# Changing a minibinder against a Uma2 family endonuclease

The surface covered by this binder lies near the N-terminus of a Uma2 family endonuclease from a Burkholderiales bacterium. It comprises an extended loop, a helix, the loop that follows and a stretch of strand. The binder has 63 residues in three helices. All structures and outcomes here are computed predictions, not measurements.

Target sequence: MGAEGELERFRWTVTDYHRMVEVGLLDADARVELIDGEIVRMAPIGLLHADCVNRIGVRLARAVGDDAYLSFGNPVRLSQYDEPQPDLMLLAPRSSGYSQHAPGPEDVLLAIEVSDSTLRTDLRIKVPLYARTGVAEVWVIDVENERLLAFDQLEASTYVRQREAKAGTALSPHRLPTLSIAVADIFNWRGG

Starting binder: SSLEEIMDWIKKKAEKKLSREEAEVLKEILEKLKSESDRWIEEDRELAKRYIRLIEAILREYE

Computed backbone of the complex, before any changes:
């Protein structure tokens, strides 16, 4: 006879984490994410990572208008066990913003991760996290190889389409087809 | 694990003194450990037993 049910690992909930921070048991300024109930420290921010986030952010801010709400480096609660902190997000537009009601996975039109030395982890951990929590589309910016990897068409908690784009092309989020990002603009630090 | 790291931090915090709010959160963690640990893998259950005893001792000293 098999087990009495499948055993689980211990998991912190988002509520657990926030309660500990509220009372000072955990540092409010720690750069952490909650991933499948584990409190995980974020990698230090390097110069290329920061520059890439800034370049993308400026382009998005100029291009989105009222079609989306741009969020910079803020956590998003995707499940009771998952609160990652994407480098950037495009959220469904709300006239009052998100000051009264936090975004959920259905509000995330696009999550963006800039991967400088973290590509394997972002692809093996973060992209599947976004898929299983129902985020519509994820872009991974592969700094080392100067390419954009886009994951969309969510089916049964997985992305069934992957696109790759390099300098010389542009890419649009599936849900924002009029928003076009020239890939060369993301990686414009390697100029003579 | 994050469970081990959090418990070590709590132990160090409790060596000084607890606020009422901190004690309330520790009671919530205690209830989580007691109510959920039977469903966990053996490694985590054994940690839960140790941490239940630790938290109970901390809370007795607080009272």
């Amino acid at each position: 006879m098999g087990a009495e049910g499948e055993l689980e690992r211990f998991r912190w909930t988002v509520t657990d984490y926030h309660r500990m921070v509220e009372v000072g048991l955990l540092d409010a300024d720690a750069r952490v994410e909650l991933i499948d109930g584990e409190i995980v420290r974020m990698a230090p921010i390097g110069l290329l990572h920061a520059d890439c986030v800034n370049r993308i952010g400026v382009r998005l801010a100029r291009a989105v208008g009222d079609d989306a709400y741009l969020s910079f480096g803020n956590p998003v609660r995707l499940s009771q066990y998952d609160e990652p902190q994407p480098d950037l997000m495009l959220l469904a537009p709300r006239s009052s913003g998100y000051s009264q009601h936090a975004p959920g996975p259905e509000d995330v039109l696009l999550a963006i991760e800039v991967s400088d030395s973290t590509l394997r982890t972002d692809l093996r951990i973060k992209v599947p996290l976004y898929a299983r929590t129902g985020v519509a589309e994820v872009w991974v910016i592969d700094v080392e190889n100067e390419r954009l990897l886009a994951f969309d068409q969510l089916e049964a908690s997985t992305y069934v389409r992957q696109r790759e784009a390099k300098a010389g092309t542009a890419l649009s989020p599936h849900r924002l087809p009029t928003l076009s990002i020239a890939v060369a603009d993301i990686f414009n630090w390697r100029g003579g | 694990s994050s469970l081990e790291e959090i418990m070590d931090w709590i132990k160090k915090k409790a060596e000084k003194k607890l606020s009422r709010e901190e004690a309330e959160v520790l009671k919530e963690i205690l209830e989580k450990l007691k109510s959920e640990s039977d469903r966990w893998i053996e490694e985590d259950r054994e940690l839960a037993k140790r941490y239940i005893r630790l938290i109970e001792a901390i809370l007795r000293e607080y009272e």

Each trial is compared with the parent sequence, the best design up to that point.

## Trial 1: I6→Y/W40→E

As far as binding the target goes, I6→Y/W40→E is predicted to be highly detrimental. In the parent, I6 of helix 1 nestles among target W12, M20, L26 and I39, while loop residue W40 lies against target F10. The variant cannot be placed reliably on the target. Tyrosine may crowd the first site, or glutamate may suit the second poorly. Neither change is kept.

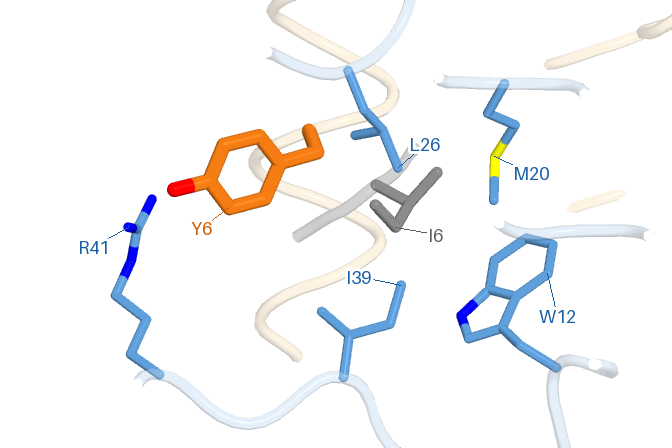
I6→Y beside target W12, M20, L26, I39 and R41, with the variant laid onto the earlier pose (old side chain gray, new orange, target blue). In every panel, a dashed line is a polar contact in that particular model; a bond that most other predictions lack is treated as absent in the text.

## Trial 2: L3→F/W40→Y

The L3→F/W40→Y change is predicted to help binding. In helix 1, F3 keeps leucine's contact with target F10 but leaves W12. Y40 meets F10 as tryptophan did, and binder I41 gains packing against target E8. Aromatic rings around F10 plausibly fit well, although neither change can be credited alone. This becomes the parent sequence.

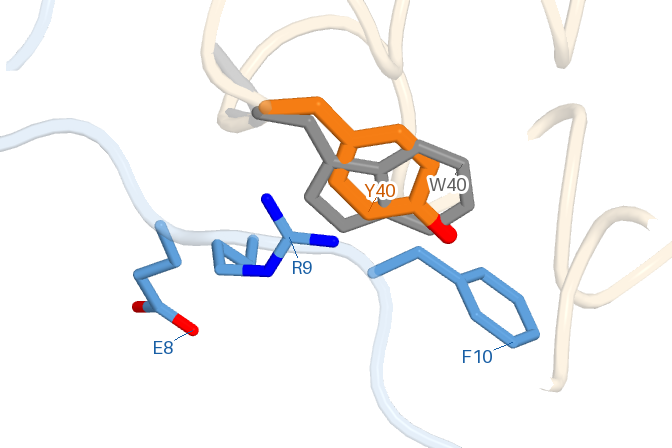
W40→Y near target E8, R9 and F10.

## Trial 3: I58→R

The predicted binding outlook for I58→R is strongly negative. Neither side chain at this helix 3 position touches the target consistently. Elsewhere, binder I6 loses target L26, while binder E5 and Y51 reach target R41 and W12. Arginine may disturb the packing between the binder's own helices. The parent stays.

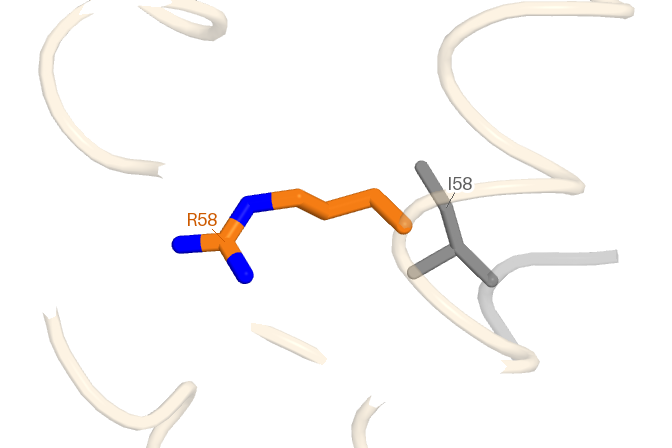
I58→R, with no target residue close enough to draw.

## Trial 4: M7→F/E22→S

The binder bearing M7→F/E22→S is expected to engage the target less tightly than the parent sequence does. In helix 1, M7 grazes target W12, whereas F7 has no lasting contact. In helix 2, S22 retains packing against target V23 and L25 and adds a hydrogen bond to the V23 backbone. However, binder S2 loses its backbone hydrogen bond to target E38, which may offset that gain. Both changes are dropped.

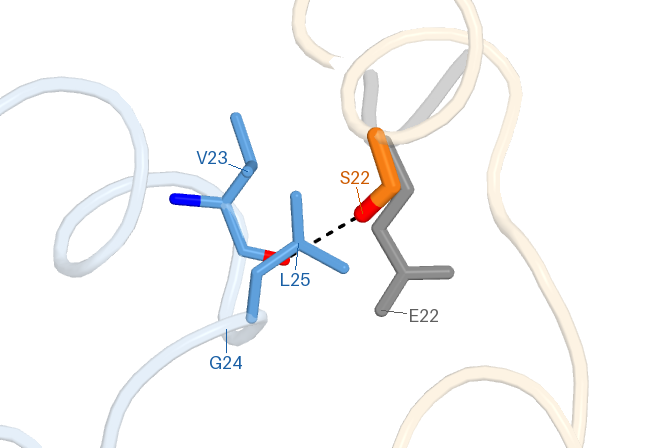
E22→S near target V23, G24 and L25.

## Trial 5: I41→N

Checked in silico, I41→N looks like a wash. This loop residue gives up packing against target L7, E8 and R9 but keeps its backbone-to-backbone hydrogen bond with E8. The main chain therefore seems to matter more here than the side chain. The parent retains I41.

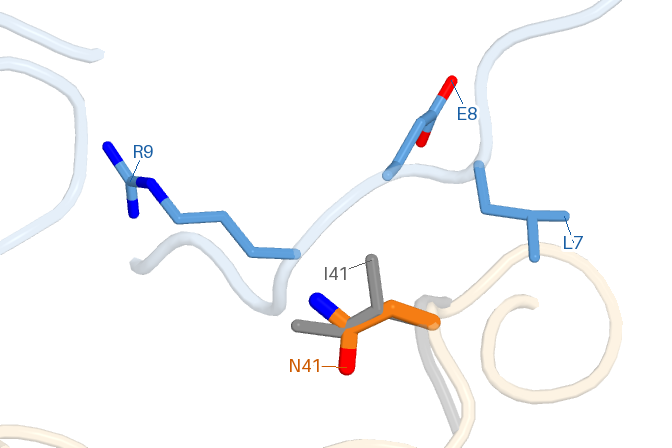
I41→N alongside target L7, E8 and R9.

## Trial 6: S2→L/I6→R

For binding, S2→L/I6→R is predicted to be severely detrimental. At the start of helix 1, S2 hydrogen-bonds to target E38 and I39; leucine merely rests against E38. R6 abandons the hydrophobic cluster around target W12, bonds to the F10 backbone and approaches the like charge of target R9. Lost hydrogen bonds, lost burial and repulsion could all contribute. The parent is unchanged.

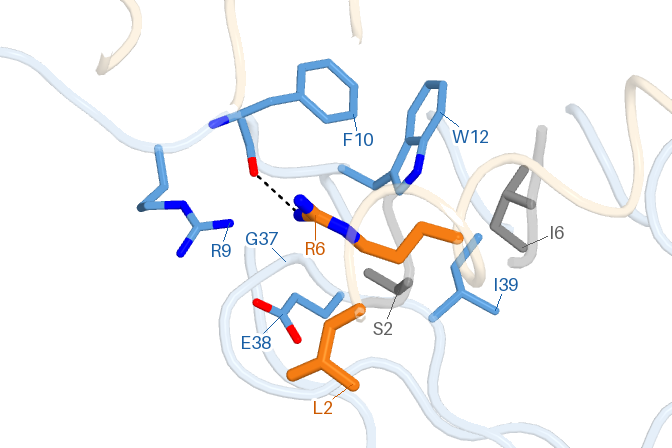
S2→L/I6→R near target R9, F10, W12, G37, E38 and I39, with the old binder laid onto the new pose.

## Trial 7: D44→E

The D44→E change is predicted to hurt binding. In helix 3, both acids touch target F10 and hydrogen-bond to its backbone. The longer glutamate also forms a salt bridge with target R9, while binder I41 loses packing against target E8. These contacts do not clearly explain the decline, but an added salt bridge evidently guarantees no gain. D44 stays.

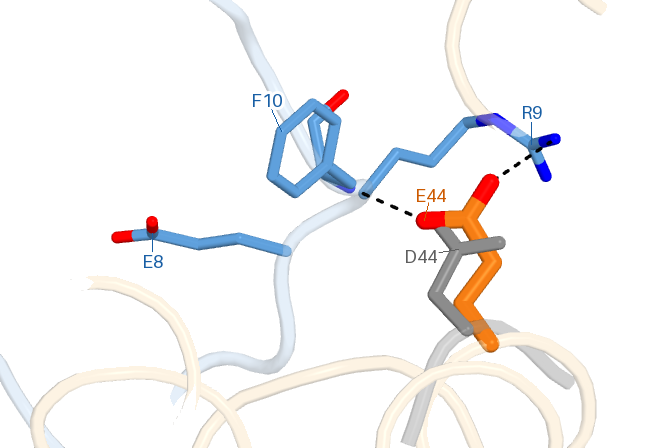
D44→E beside target E8, R9 and F10.

## Trial 8: L26→W

For L26→W, the computed binding outlook is very poor. Binder L26, in helix 2, touches target L25 in the parent, but the tryptophan variant yields no trustworthy bound arrangement. The large indole ring probably lacks room, either against the target or within the binder. Leucine is retained.

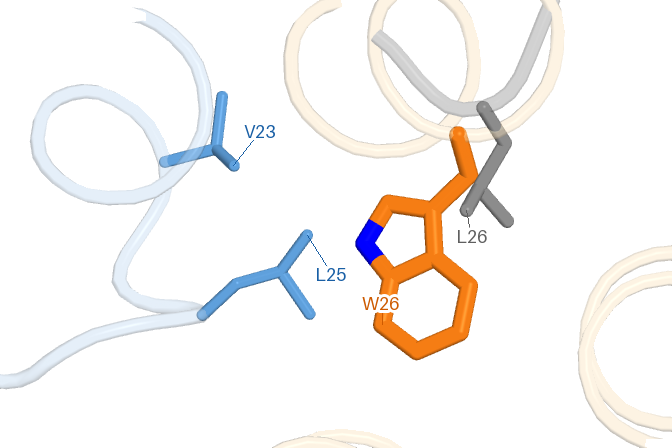
L26→W near target V23 and L25.

## Trial 9: K11→M

The binder bearing K11→M is predicted to engage the target more tightly than the parent sequence does. Neither residue at this helix 1 position makes sustained target contact, yet its neighbors adjust. Binder S2 gains a backbone hydrogen bond to target W12, W9 bonds to the target L25 backbone, and I10 reaches target M20. Binder I29 loses target W12. Methionine may act indirectly by settling helix 1. The variant becomes the parent sequence.

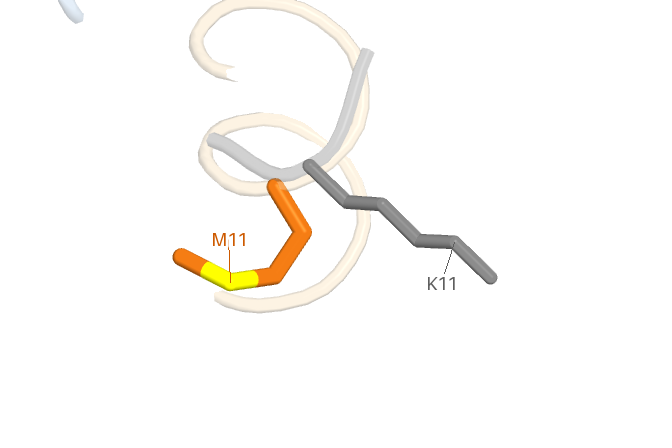
K11→M, with no target residue within drawing range.

## Trial 10: I10→R

Modelled in silico, I10→R looks like a major downgrade. I10 of helix 1 lies against target M20 and L25, whereas arginine only brushes G24 and L25. The binder shifts, bringing its F3 onto target W12, M20 and I39 and breaking the S2 hydrogen bonds to target W12 and E38. A long, charged side chain seems hard to accommodate beside this nonpolar patch. The change is discarded.

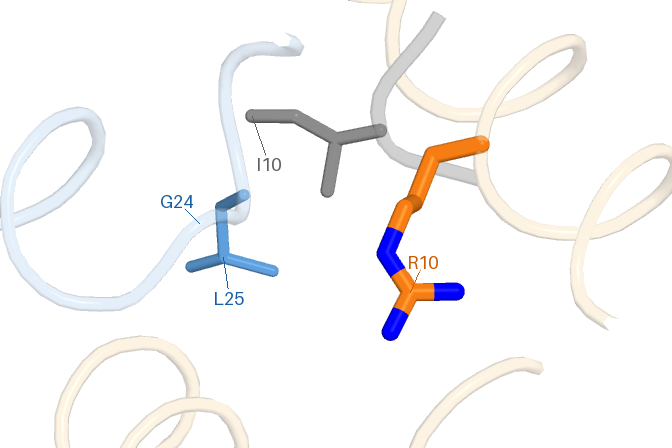
I10→R near target G24 and L25, with the old binder laid onto the new pose.

## Trial 11: R45→T

As far as predicted binding goes, R45→T is neutral. R45 in helix 3 only skims target L7, and threonine makes no regular contact, suggesting a peripheral position. Binder I10 also loses target M20 and L25 at no apparent cost, so the preceding trial probably reflects more than lost packing. The parent keeps R45.

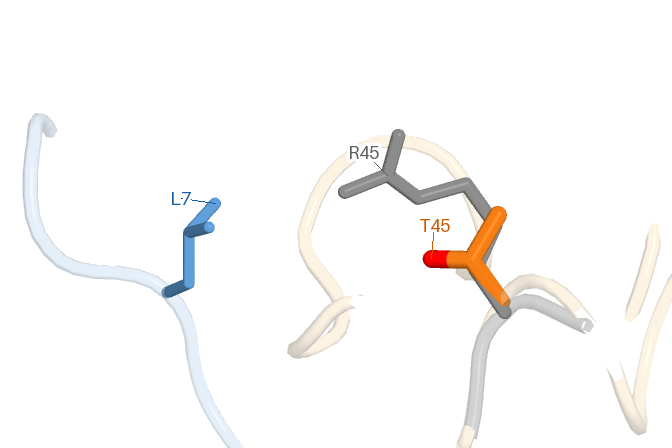
R45→T near target L7.

## Trial 12: K32→G/Y40→H

The K32→G/Y40→H change is expected to hurt binding greatly. K32 in helix 2 lies against target F10, bonds to the R11 backbone and forms a salt bridge with D16. Glycine loses all of this and also tends to destabilize helices. H40 still meets target F10 and adds E8. Losing the lysine is the likelier cause, though the changes are not tested separately. Neither is carried forward.

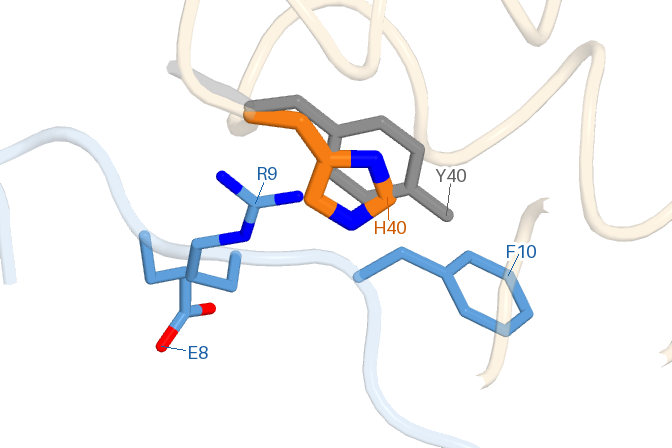
Y40→H beside target E8, R9 and F10.

## Trial 13: E21→Y

The modelled binding outlook for E21→Y is sharply negative. E21 in helix 2 touches target V23, and tyrosine fails to maintain that contact. Farther away, binder S2 loses backbone hydrogen bonds to target W12 and E38, and binder W9 trades its bond to target L25 for packing against L26 and D27. The ring may alter how the binder sits, though the route is unclear. The parent stands.

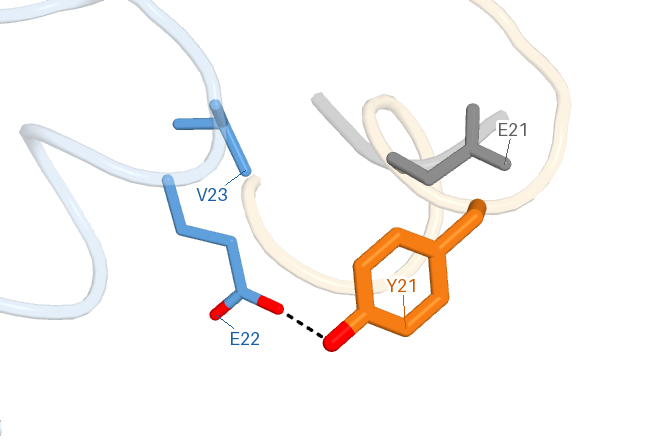
E21→Y near target E22 and V23.

## Trial 14: K13→L/L33→M

The binder bearing K13→L/L33→M is predicted to engage the target far less tightly than the parent sequence does. In helix 1, K13 hydrogen-bonds to the target G24 backbone; leucine cannot, and rests on target L25 instead. In helix 2, L33 sits against target F10, whereas methionine makes only glancing contact with F10 and W12. Either loss might account for the result. Both changes are set aside.

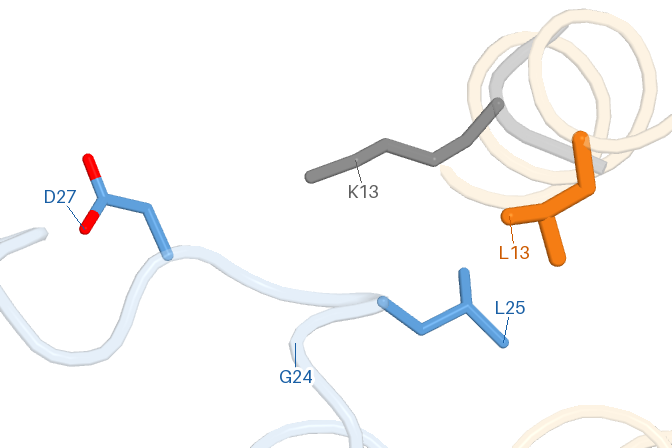
K13→L near target G24, L25 and D27.

## Trial 15: S2→V/E21→I

Checked in silico, S2→V/E21→I looks like a downgrade. V2 still touches target E38 and I39 but loses serine's hydrogen bonds to them and to W12. I21 preserves the contact with target V23, while binder I6 loses target M20. As in trial 6, a nonpolar residue at position 2 may be costly, though again it is one of two changes. The parent is retained.

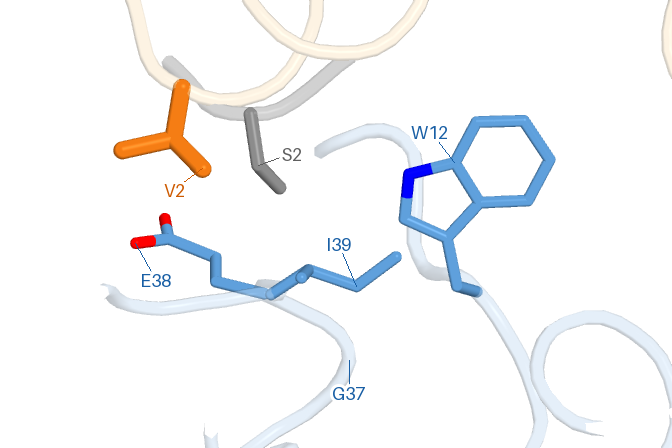
S2→V beside target W12, G37, E38 and I39.

## Trial 16: D44→E

On the parent that now carries M11, D44→E is predicted to be neutral for binding. Glutamate preserves the contacts with target F10 and touches R9, this time without a salt bridge. Binder I10 loses target M20 and L25. Taken with trial 7, this suggests that a longer acid offers no advantage. D44 remains.

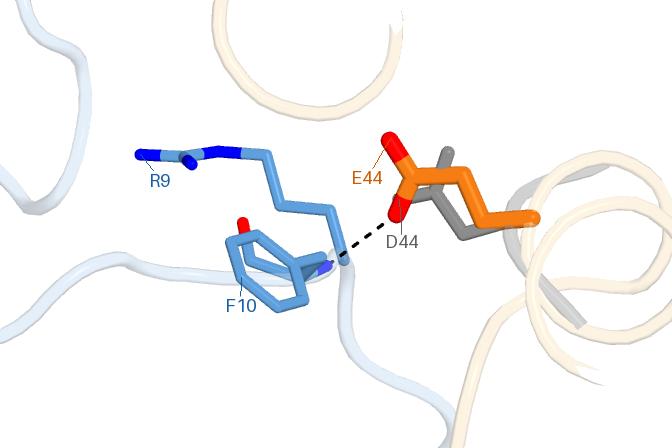
D44→E near target R9 and F10.

## The resulting design

The best design comes from trial 9 and carries L3→F/K11→M/W40→Y. It is predicted to bind far better than the starting binder, with a confidently modelled interface.

Final binder: SSFEEIMDWIMKKAEKKLSREEAEVLKEILEKLKSESDRYIEEDRELAKRYIRLIEAILREYE

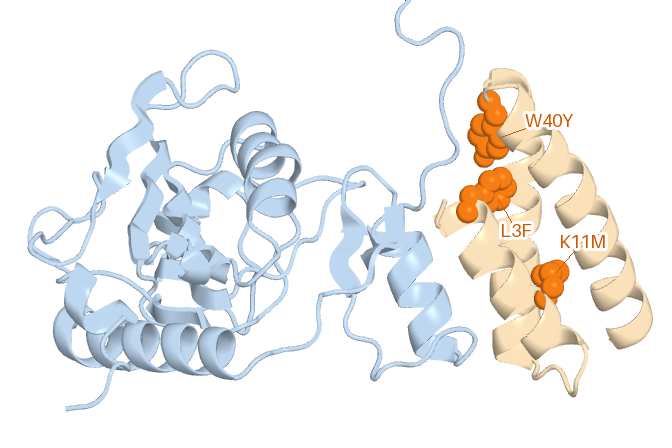
The final complex, with the target pale blue, the binder pale orange and side chains that differ from the start as orange spheres.

## What this target wants from a binder

The predictions favor nonpolar cover over two neighboring patches. Target F10 is surrounded by binder F3, L33 and Y40, with the two aromatics favored as a pair. The patch running from target W12 and M20 to V23, L25, L26 and I39 takes aliphatic side chains, notably binder I6, I10, V25 and I29. The last two are never varied, so their role is inferred from contacts.

Polar groups secure the edges. The models favor a small hydrogen-bonding serine at binder position 2, lysine at 13 for the target G24 backbone, lysine at 32 for target D16 and aspartate at 44 for the target F10 backbone. Support for the first three comes from paired changes. Binder E28 pairs with target R19, and the main chain at positions 39 and 41 bonds to target E8. Positions 41 and 45 tolerate the smaller polar residues tried.

The predictions argue against arginine at binder positions 10 and 58, against the aromatics tried at 21 and 26 and, less directly, against tyrosine or arginine at 6. They also favor attention to residues that do not touch the target, where M11 and I58 appear to support the interface indirectly.